# Editing a minibinder against thioredoxin

The target, a thioredoxin from bacterial candidate phyla (possibly one domain of the protein): MKEQESATADNPLSKALKSKRPVLADFGRGTCIPCKMMQPILEKLQKEYAGKAEVLIIDVGEYAALARKYKIMMIPTQIFFDPSGKEVYRHQGFMPEQDIIAQLKKMGVE

The starting minibinder, 81 residues long: DDYMKKVKKLAKKLIKLAKKKGILIEEKFEGNYYFYYLYPDGDKNNPPVVLAEYDYKEDMWFIYGNPNNKDLLKELIKEKE

Predicted structure:
């Protein structure tokens, strides 16, 4: 007997993956210094990529089950999903804005 | 199971590598968290940085990806050196 049929969990990542747009999800924690360094970058990109890609900031304490599902080992970690919801790349640690933009371009996002 | 055992093992390897290089490590319980602090220049009078944490509430380990720990983390991945 398995409990997977309740896997339509209401979380920000599952909602964003339904958008049919590329998704960038940053997994971190508000008290984590390198995670804090990501926040202004992600907020800027969230505005710049509105309508083109979903940019999410996910707290691993608040969404521990989600962090387990994606096997987060290091914080921060950035996971990139294509429009079909498939993970295509992940980066562990602080990721400079330039590198995020380059990865989005590789995924066909201007 | 296997994933969290791997993260714990990597965190312990990082701590061991730091100690081998003479980096001072301090452990501290704060709230529901257990932190492994390192002192980058071996001086307790300077502020430490977090290398890893254990979250007792969620039973999860996390390694911190600090830019200033980049060389140590890179060395751990290569460990054969």

The site on the target is built largely from loops. Target residues K71, I72, M73, M74 and I75 form a mostly hydrophobic stretch, accompanied by V60 and by a helix bearing A64, A67 and R68. The target's R29, C32, P34 and the segment from H91 to F94 extend the site.

The starting binder lays strand 4 along this surface, with helix 1, strands 2 and 3, and helix 2 also reaching the target. All structures and changes in binding described here are computed predictions, untested by experiment. Each round edits the best design so far, called the parent, and edits are carried forward only when they improve on it. Target residues are identified as such, and all others belong to the binder.

## Round 1: Y3K + E53D

What happens when lysine replaces a tyrosine in helix 1 and an acid in strand 3 is shortened?

The variant is predicted to bind far more weakly. Y3 lies against target R68, K71, I72 and M73 and hydrogen-bonds to the target's I72 backbone, whereas K3 reaches only target K71. D53 keeps the salt bridge to target R29. Losing the ring and adding a positive charge beside basic residues is the likelier cause, though the edits are not separated.

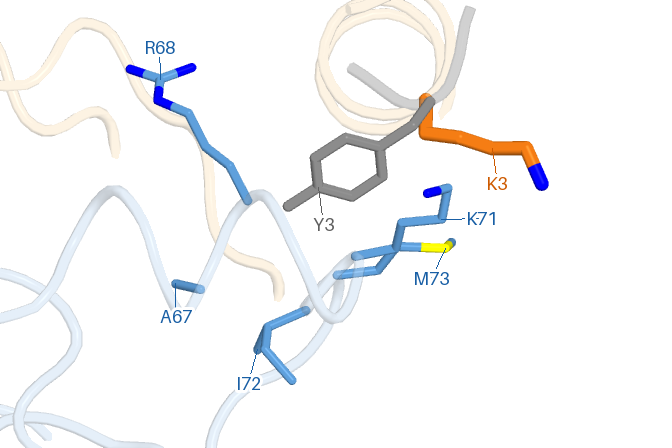
Y3K is shown with the old side chain in gray, the new one in orange, and target A67, R68, K71, I72 and M73 in blue. Throughout, dashed lines are the polar contacts of just the one model drawn; the text follows the consensus of the predictions, so the two can differ.

## Round 2: K6H + Y33W

How does the binder fare with histidine in helix 1 and tryptophan in strand 2?

This pair is expected to reduce affinity. K6 has no steady target contact, and H6 only grazes target M73. W33 still rests against target R29 but lacks the tyrosine's hydrogen bond to it. Elsewhere, M60 loses target A64 and P67 loses target M37. The larger ring may disturb the fit, but either edit could be responsible.

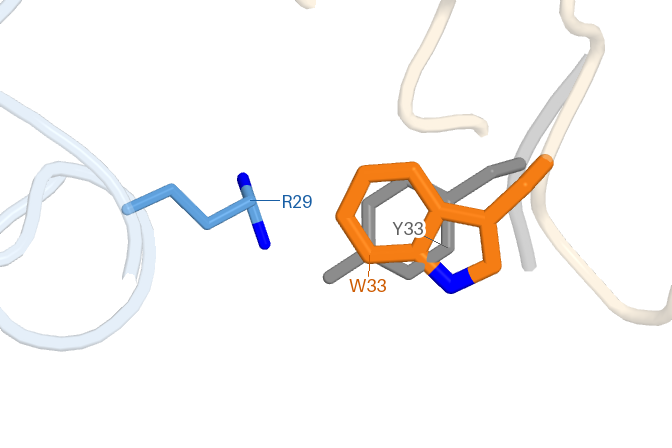
Y33W is shown beside target R29.

## Round 3: V7T

Does it matter if a valine in helix 1 becomes threonine?

Predicted binding is about the same, so the parent stays. Threonine has valine's branched shape and keeps the contact with target M73. K6 now meets that methionine too, while Y3 loses its hydrogen bond to the target's I72 backbone. A hydroxyl seems tolerable here when size and shape are preserved.

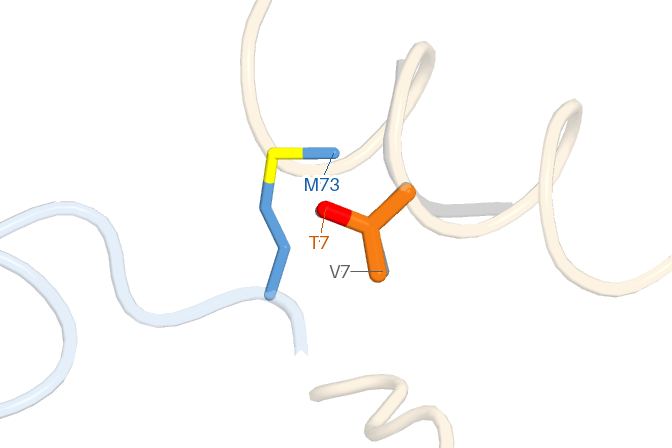
V7T is shown beside target M73.

## Round 4: F62K

What follows from exchanging the phenylalanine of strand 4 for lysine?

The predicted effect is strongly negative. In the parent, F62 nestles among target V60, I72 and I75. The variant cannot be placed reliably on the target, so its contacts are unknown. A plausible reason is the cost of burying a charge in a hydrophobic patch.

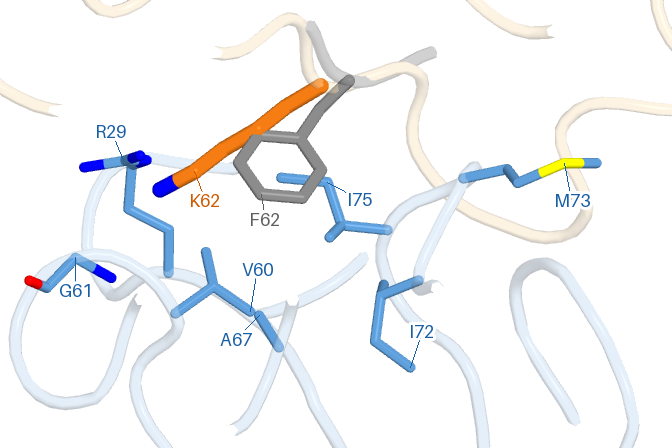
F62K, with the variant laid onto the parent's pose, is shown among target residues including V60, I72 and I75.

## Round 5: Y33F + N69V

What comes of removing a hydroxyl in strand 2 while placing valine in helix 2?

The design is predicted to bind more tightly, and it becomes the parent with both edits. F33 stays against target R29 without the tyrosine's hydrogen bond, so that bond appears dispensable. Position 69 has no steady target contact as either asparagine or valine. The contacts do not explain the gain, and neither edit can be credited alone.

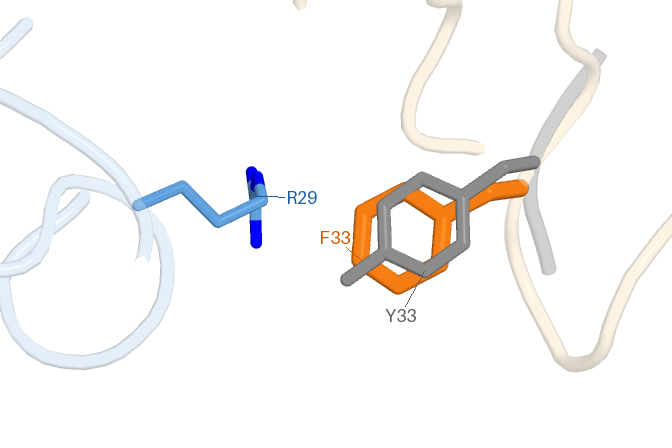
Y33F is shown next to target R29.

## Round 6: F62I + G65A

How do isoleucine in strand 4 and alanine in the following loop act together?

Expected affinity is essentially unchanged, and neither edit is kept. I62 retains target I75 but gives up target V60 and I72. A65 gains contact with target M74 and keeps the backbone hydrogen bond to target I75, while losing the one to target F94. The salt bridge from D55 to target R29 also goes. The new contact may offset these losses, though that is uncertain.

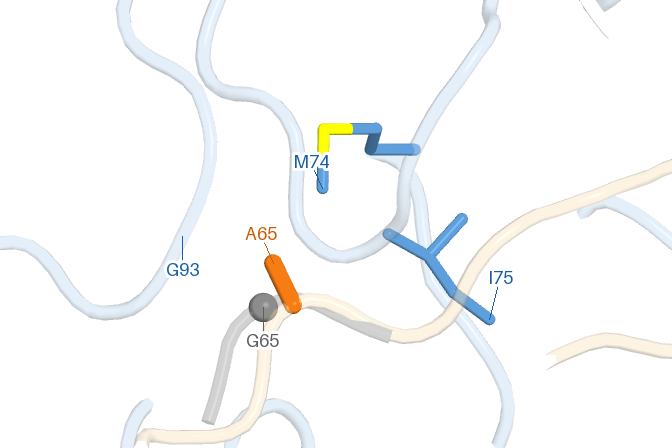
G65A is shown with target M74, I75 and G93.

## Round 7: F62L

What if leucine takes position 62 in strand 4?

The variant is predicted to bind about as well as the parent, which is retained. Like phenylalanine, L62 reaches target V60, I72 and I75, although G65 loses its backbone hydrogen bond to target F94. This suggests that a suitably shaped aliphatic side chain can cover the patch in place of a ring.

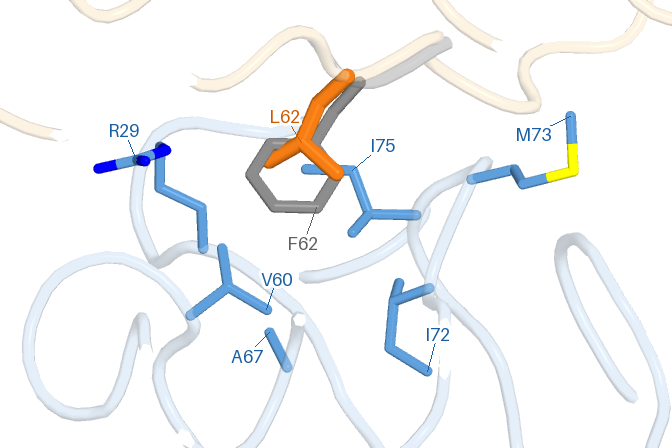
F62L is shown among target R29, V60, A67, I72, M73 and I75.

## Round 8: G65A

What does the loop alanine do on its own?

The predicted effect is neutral, and glycine stays. As in round 6, A65 touches target M74 and holds the backbone hydrogen bond to target I75, but drops the one to target F94. A small nonpolar contact seems to be traded evenly for a polar one.

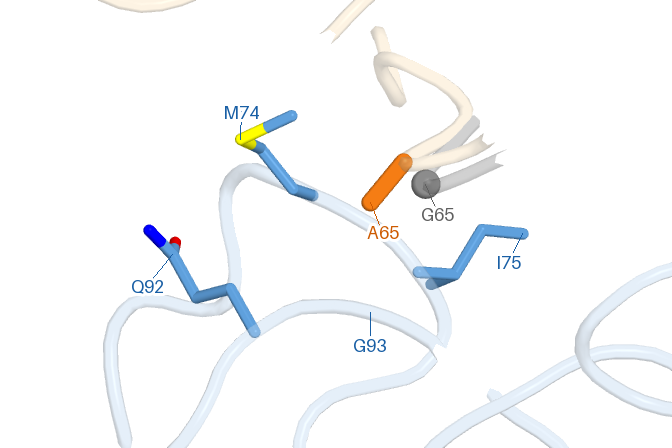
G65A is shown with target M74, I75, Q92 and G93.

## Round 9: V7Q

How does glutamine serve at position 7 of helix 1?

It is predicted to impair binding. Q7 keeps valine's contact with target M73 and adds a hydrogen bond to that residue's backbone. However, Y3 loses target M73, and G65 loses its backbone bond to target F94. The longer side chain may crowd its neighbors, costing more than the new hydrogen bond returns.

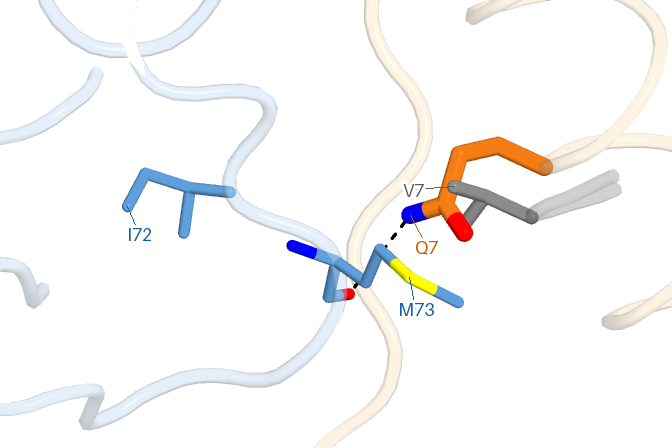
V7Q is shown beside target I72 and M73.

## Round 10: Y3F

What is the effect of taking the hydroxyl off Y3 in helix 1?

The edit is expected to enhance affinity, and it joins Y33F + N69V in the parent. F3 remains against target K71, I72 and M73, giving up the contact with target R68 and the hydrogen bond to the target's I72 backbone. The ring appears to be the useful part. A hydroxyl must shed water to enter an interface, and here its hydrogen bond may not repay that cost.

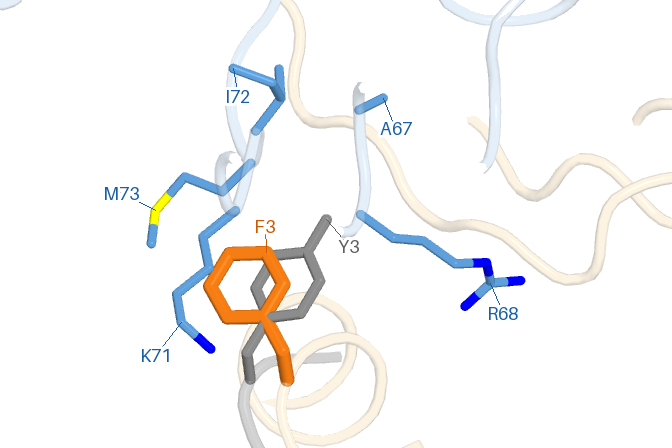
Y3F is shown with target A67, R68, K71, I72 and M73.

## Round 11: F3E + M60Y

Where do glutamate in helix 1 and tyrosine in strand 4 leave the design?

Together they are predicted to impair binding severely. E3 merely brushes target K71 and M73, where F3 sits snugly. M60 spans target A64, A67 and R68, whereas Y60 keeps only the arginine and hydrogen-bonds to the target's I72 backbone.

The whole binder shifts. E58 gains a salt bridge to target R68, but D1 loses its own to that residue and D55 loses its bridge to target R29. Removal of the ring at position 3 echoes round 1, though the bulky Y60 may contribute.

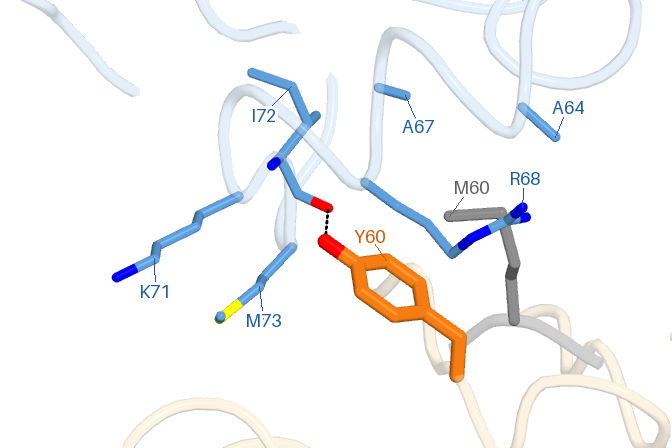
M60Y is shown with target A64, A67, R68, K71, I72 and M73.

## Round 12: F62I

How does isoleucine at position 62 of strand 4 perform as a single edit?

This variant is predicted to bind more weakly. I62 holds target I75 but loses target V60 and I72. Among other changes, D55 loses its salt bridge to target R29 and K70 parts from target M74. Branching close to the backbone may fit the patch less well than leucine's shape does. The same edit is tolerated in round 6, with G65A and an earlier parent, so its cost seems to depend on context.

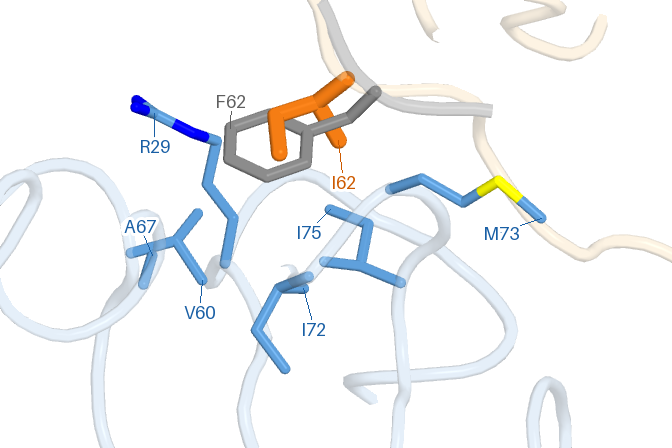
F62I is shown among target R29, V60, A67, I72, M73 and I75.

## Round 13: I63Y

What happens when the next residue of strand 4 becomes tyrosine?

The edit is expected to reduce affinity sharply. I63 pairs its backbone with those of target M73 and I75, while its side chain lies against target M74. No dependable bound arrangement emerges for Y63. The large ring may lack room, preventing the backbones from coming close enough to pair.

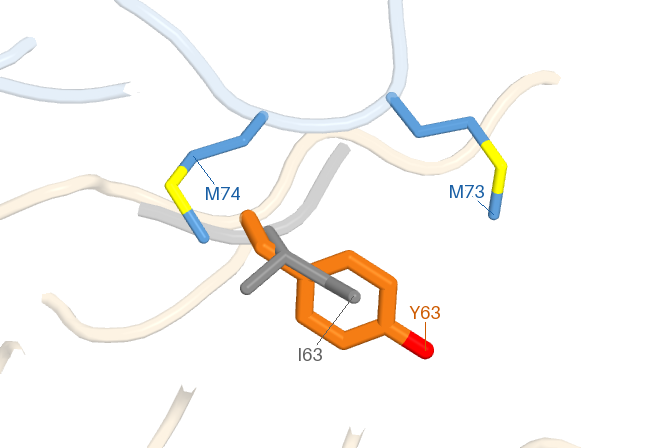
I63Y is shown beside target M73 and M74.

## Round 14: V7M

How does methionine compare with valine at position 7 of helix 1?

The predicted effect is negative. Both side chains touch target M73, so the contacts offer no explanation. With threonine tolerated and both glutamine and methionine disfavored, the position seems to prefer a compact, branched residue, and hydrophobicity alone appears insufficient.

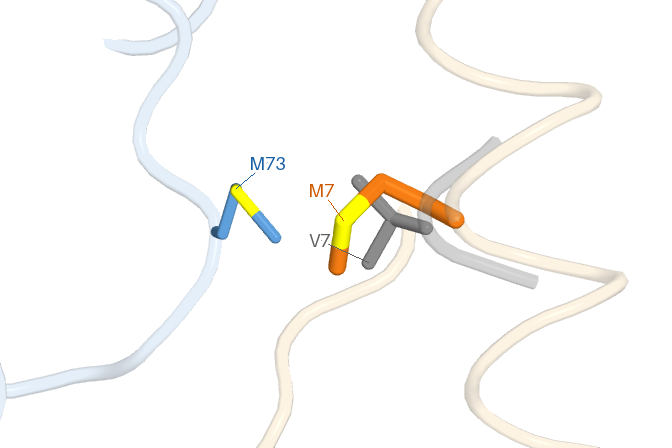
V7M is shown next to target M73.

## Round 15: M4I + N66E

What results from isoleucine in helix 1 combined with glutamate in the loop after strand 4?

The combination is predicted to impair binding. M4 skims target R68 and I72, and I4 skims only the arginine. E66 makes fuller contact with target P34 than N66 does, while M60 loses target A64. A charge beside the nonpolar proline may be unfavorable, but its effect cannot be separated from that of the helix edit.

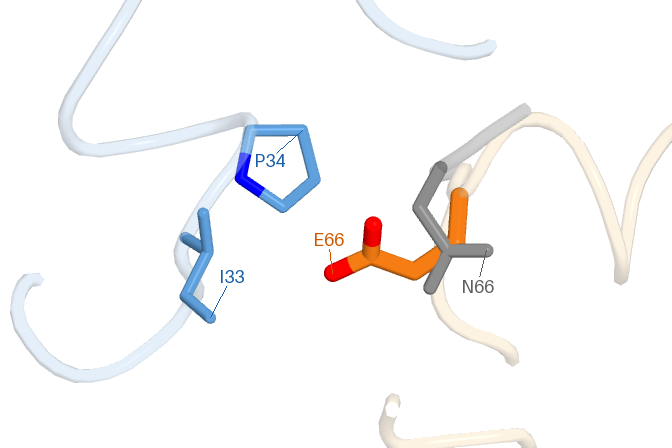
N66E is shown with target I33 and P34.

## Round 16: F3Y + F62I

What if tyrosine returns to helix 1 alongside isoleucine in strand 4?

The design is predicted to bind more weakly than the parent. Y3 regains target R68 and the hydrogen bond to the target's I72 backbone. I62 touches target V60 and I75 but misses target I72. Y64 gains a hydrogen bond to target T31, while D55 loses its salt bridge to target R29. The result agrees with rounds 10 and 12, which favor phenylalanine at each position separately.

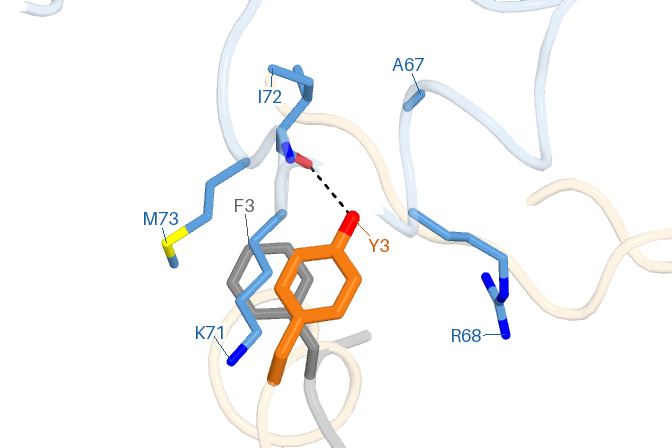
F3Y is shown with target A67, R68, K71, I72 and M73.

## Round 17: Y64F

What does removing the hydroxyl from Y64 in strand 4 do?

This edit is expected to reduce affinity. F64 lies against target C32 and I75 just as tyrosine does, but E53 loses its close fit against target R29 and K70 loses target M74. The ring's own contacts do not account for the result, so the effect may be indirect. An exchange favored at position 3 evidently need not transfer to another site.

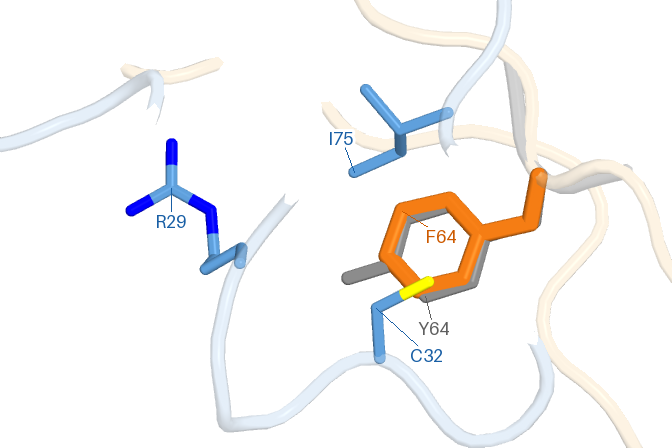
Y64F is shown with target R29, C32 and I75.

## Round 18: D55E

How does the design respond when an aspartate in strand 3 is lengthened to glutamate?

The predicted effect on binding is negative. D55 forms a salt bridge with target R29, whereas E55 makes only glancing contact with it. M60 also loses target A67. Since the charge is unchanged, the extra methylene probably puts the carboxylate out of position.

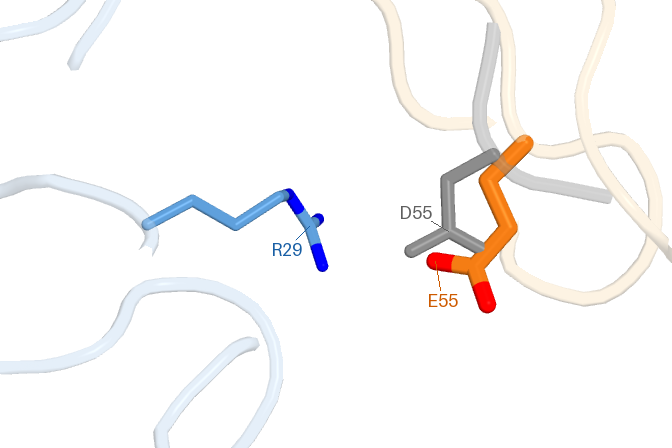
D55E is shown beside target R29.

## Round 19: F3Y + N66E

What is the outcome of pairing tyrosine in helix 1 with glutamate in the loop after strand 4?

The pair is predicted to impair binding. Here Y3 touches target R68 and K71, losing the contacts that F3 makes with target I72 and M73. E66 again settles against target P34, which N66 only grazes. Round 10 suggests that the tyrosine accounts for some of the loss, while the glutamate's share is unknown.

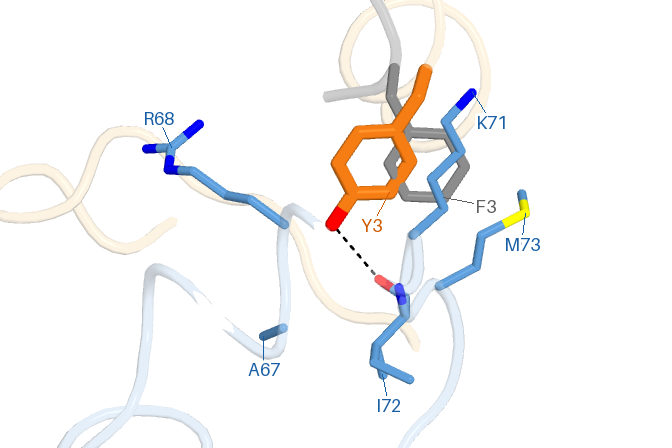
F3Y is shown among target A67, R68, K71, I72 and M73.

## The design with Y3F + Y33F + N69V

The best design overall is the parent established in round 10: DDFMKKVKKLAKKLIKLAKKKGILIEEKFEGNFYFYYLYPDGDKNNPPVVLAEYDYKEDMWFIYGNPNVKDLLKELIKEKE

It is predicted to bind far more tightly than the starting design, and its interface is modelled with confidence.

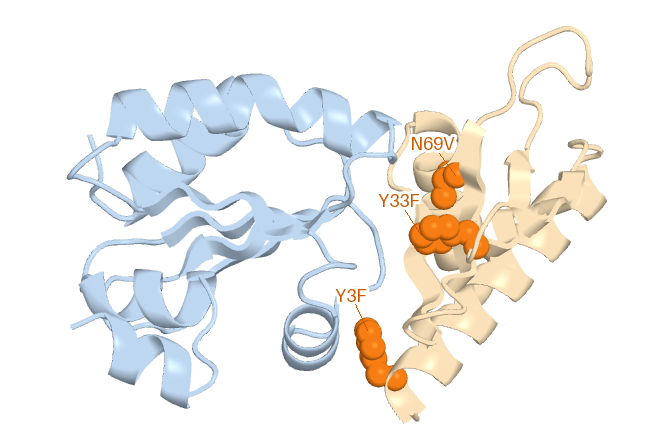
The whole final complex is shown with the target in pale blue, the binder in pale orange, and the side chains from Y3F + Y33F + N69V as orange spheres.

## What this target wants from a binder

The predictions favor a strand that pairs with the backbone of target M73 and I75, as I63 does, with hydrophobic side chains around it. Position 62 suits phenylalanine or leucine, which cover target V60, I72 and I75. Isoleucine there is less dependable, and lysine at 62 or tyrosine at 63 is strongly disfavored. Position 64 prefers tyrosine to phenylalanine beside target C32, and position 65 accepts glycine or alanine. M60 covers the target helix from A64 to R68, though it is never edited alone.

In helix 1, the predictions favor phenylalanine at position 3, against target K71, I72 and M73. Both variants with a charge there fare much worse, each alongside a second edit. Position 7 is best kept small and branched, as valine or threonine, avoiding longer side chains beside target M73.

Around target R29, the favored arrangement is the ring of F33 with the acids E53 and D55, and position 55 prefers the shorter aspartate. The support for F33 is shared with V69, which makes no steady target contact. Across the site, predicted affinity tends to reward side chains of well-matched size and shape more than added side-chain hydrogen bonds.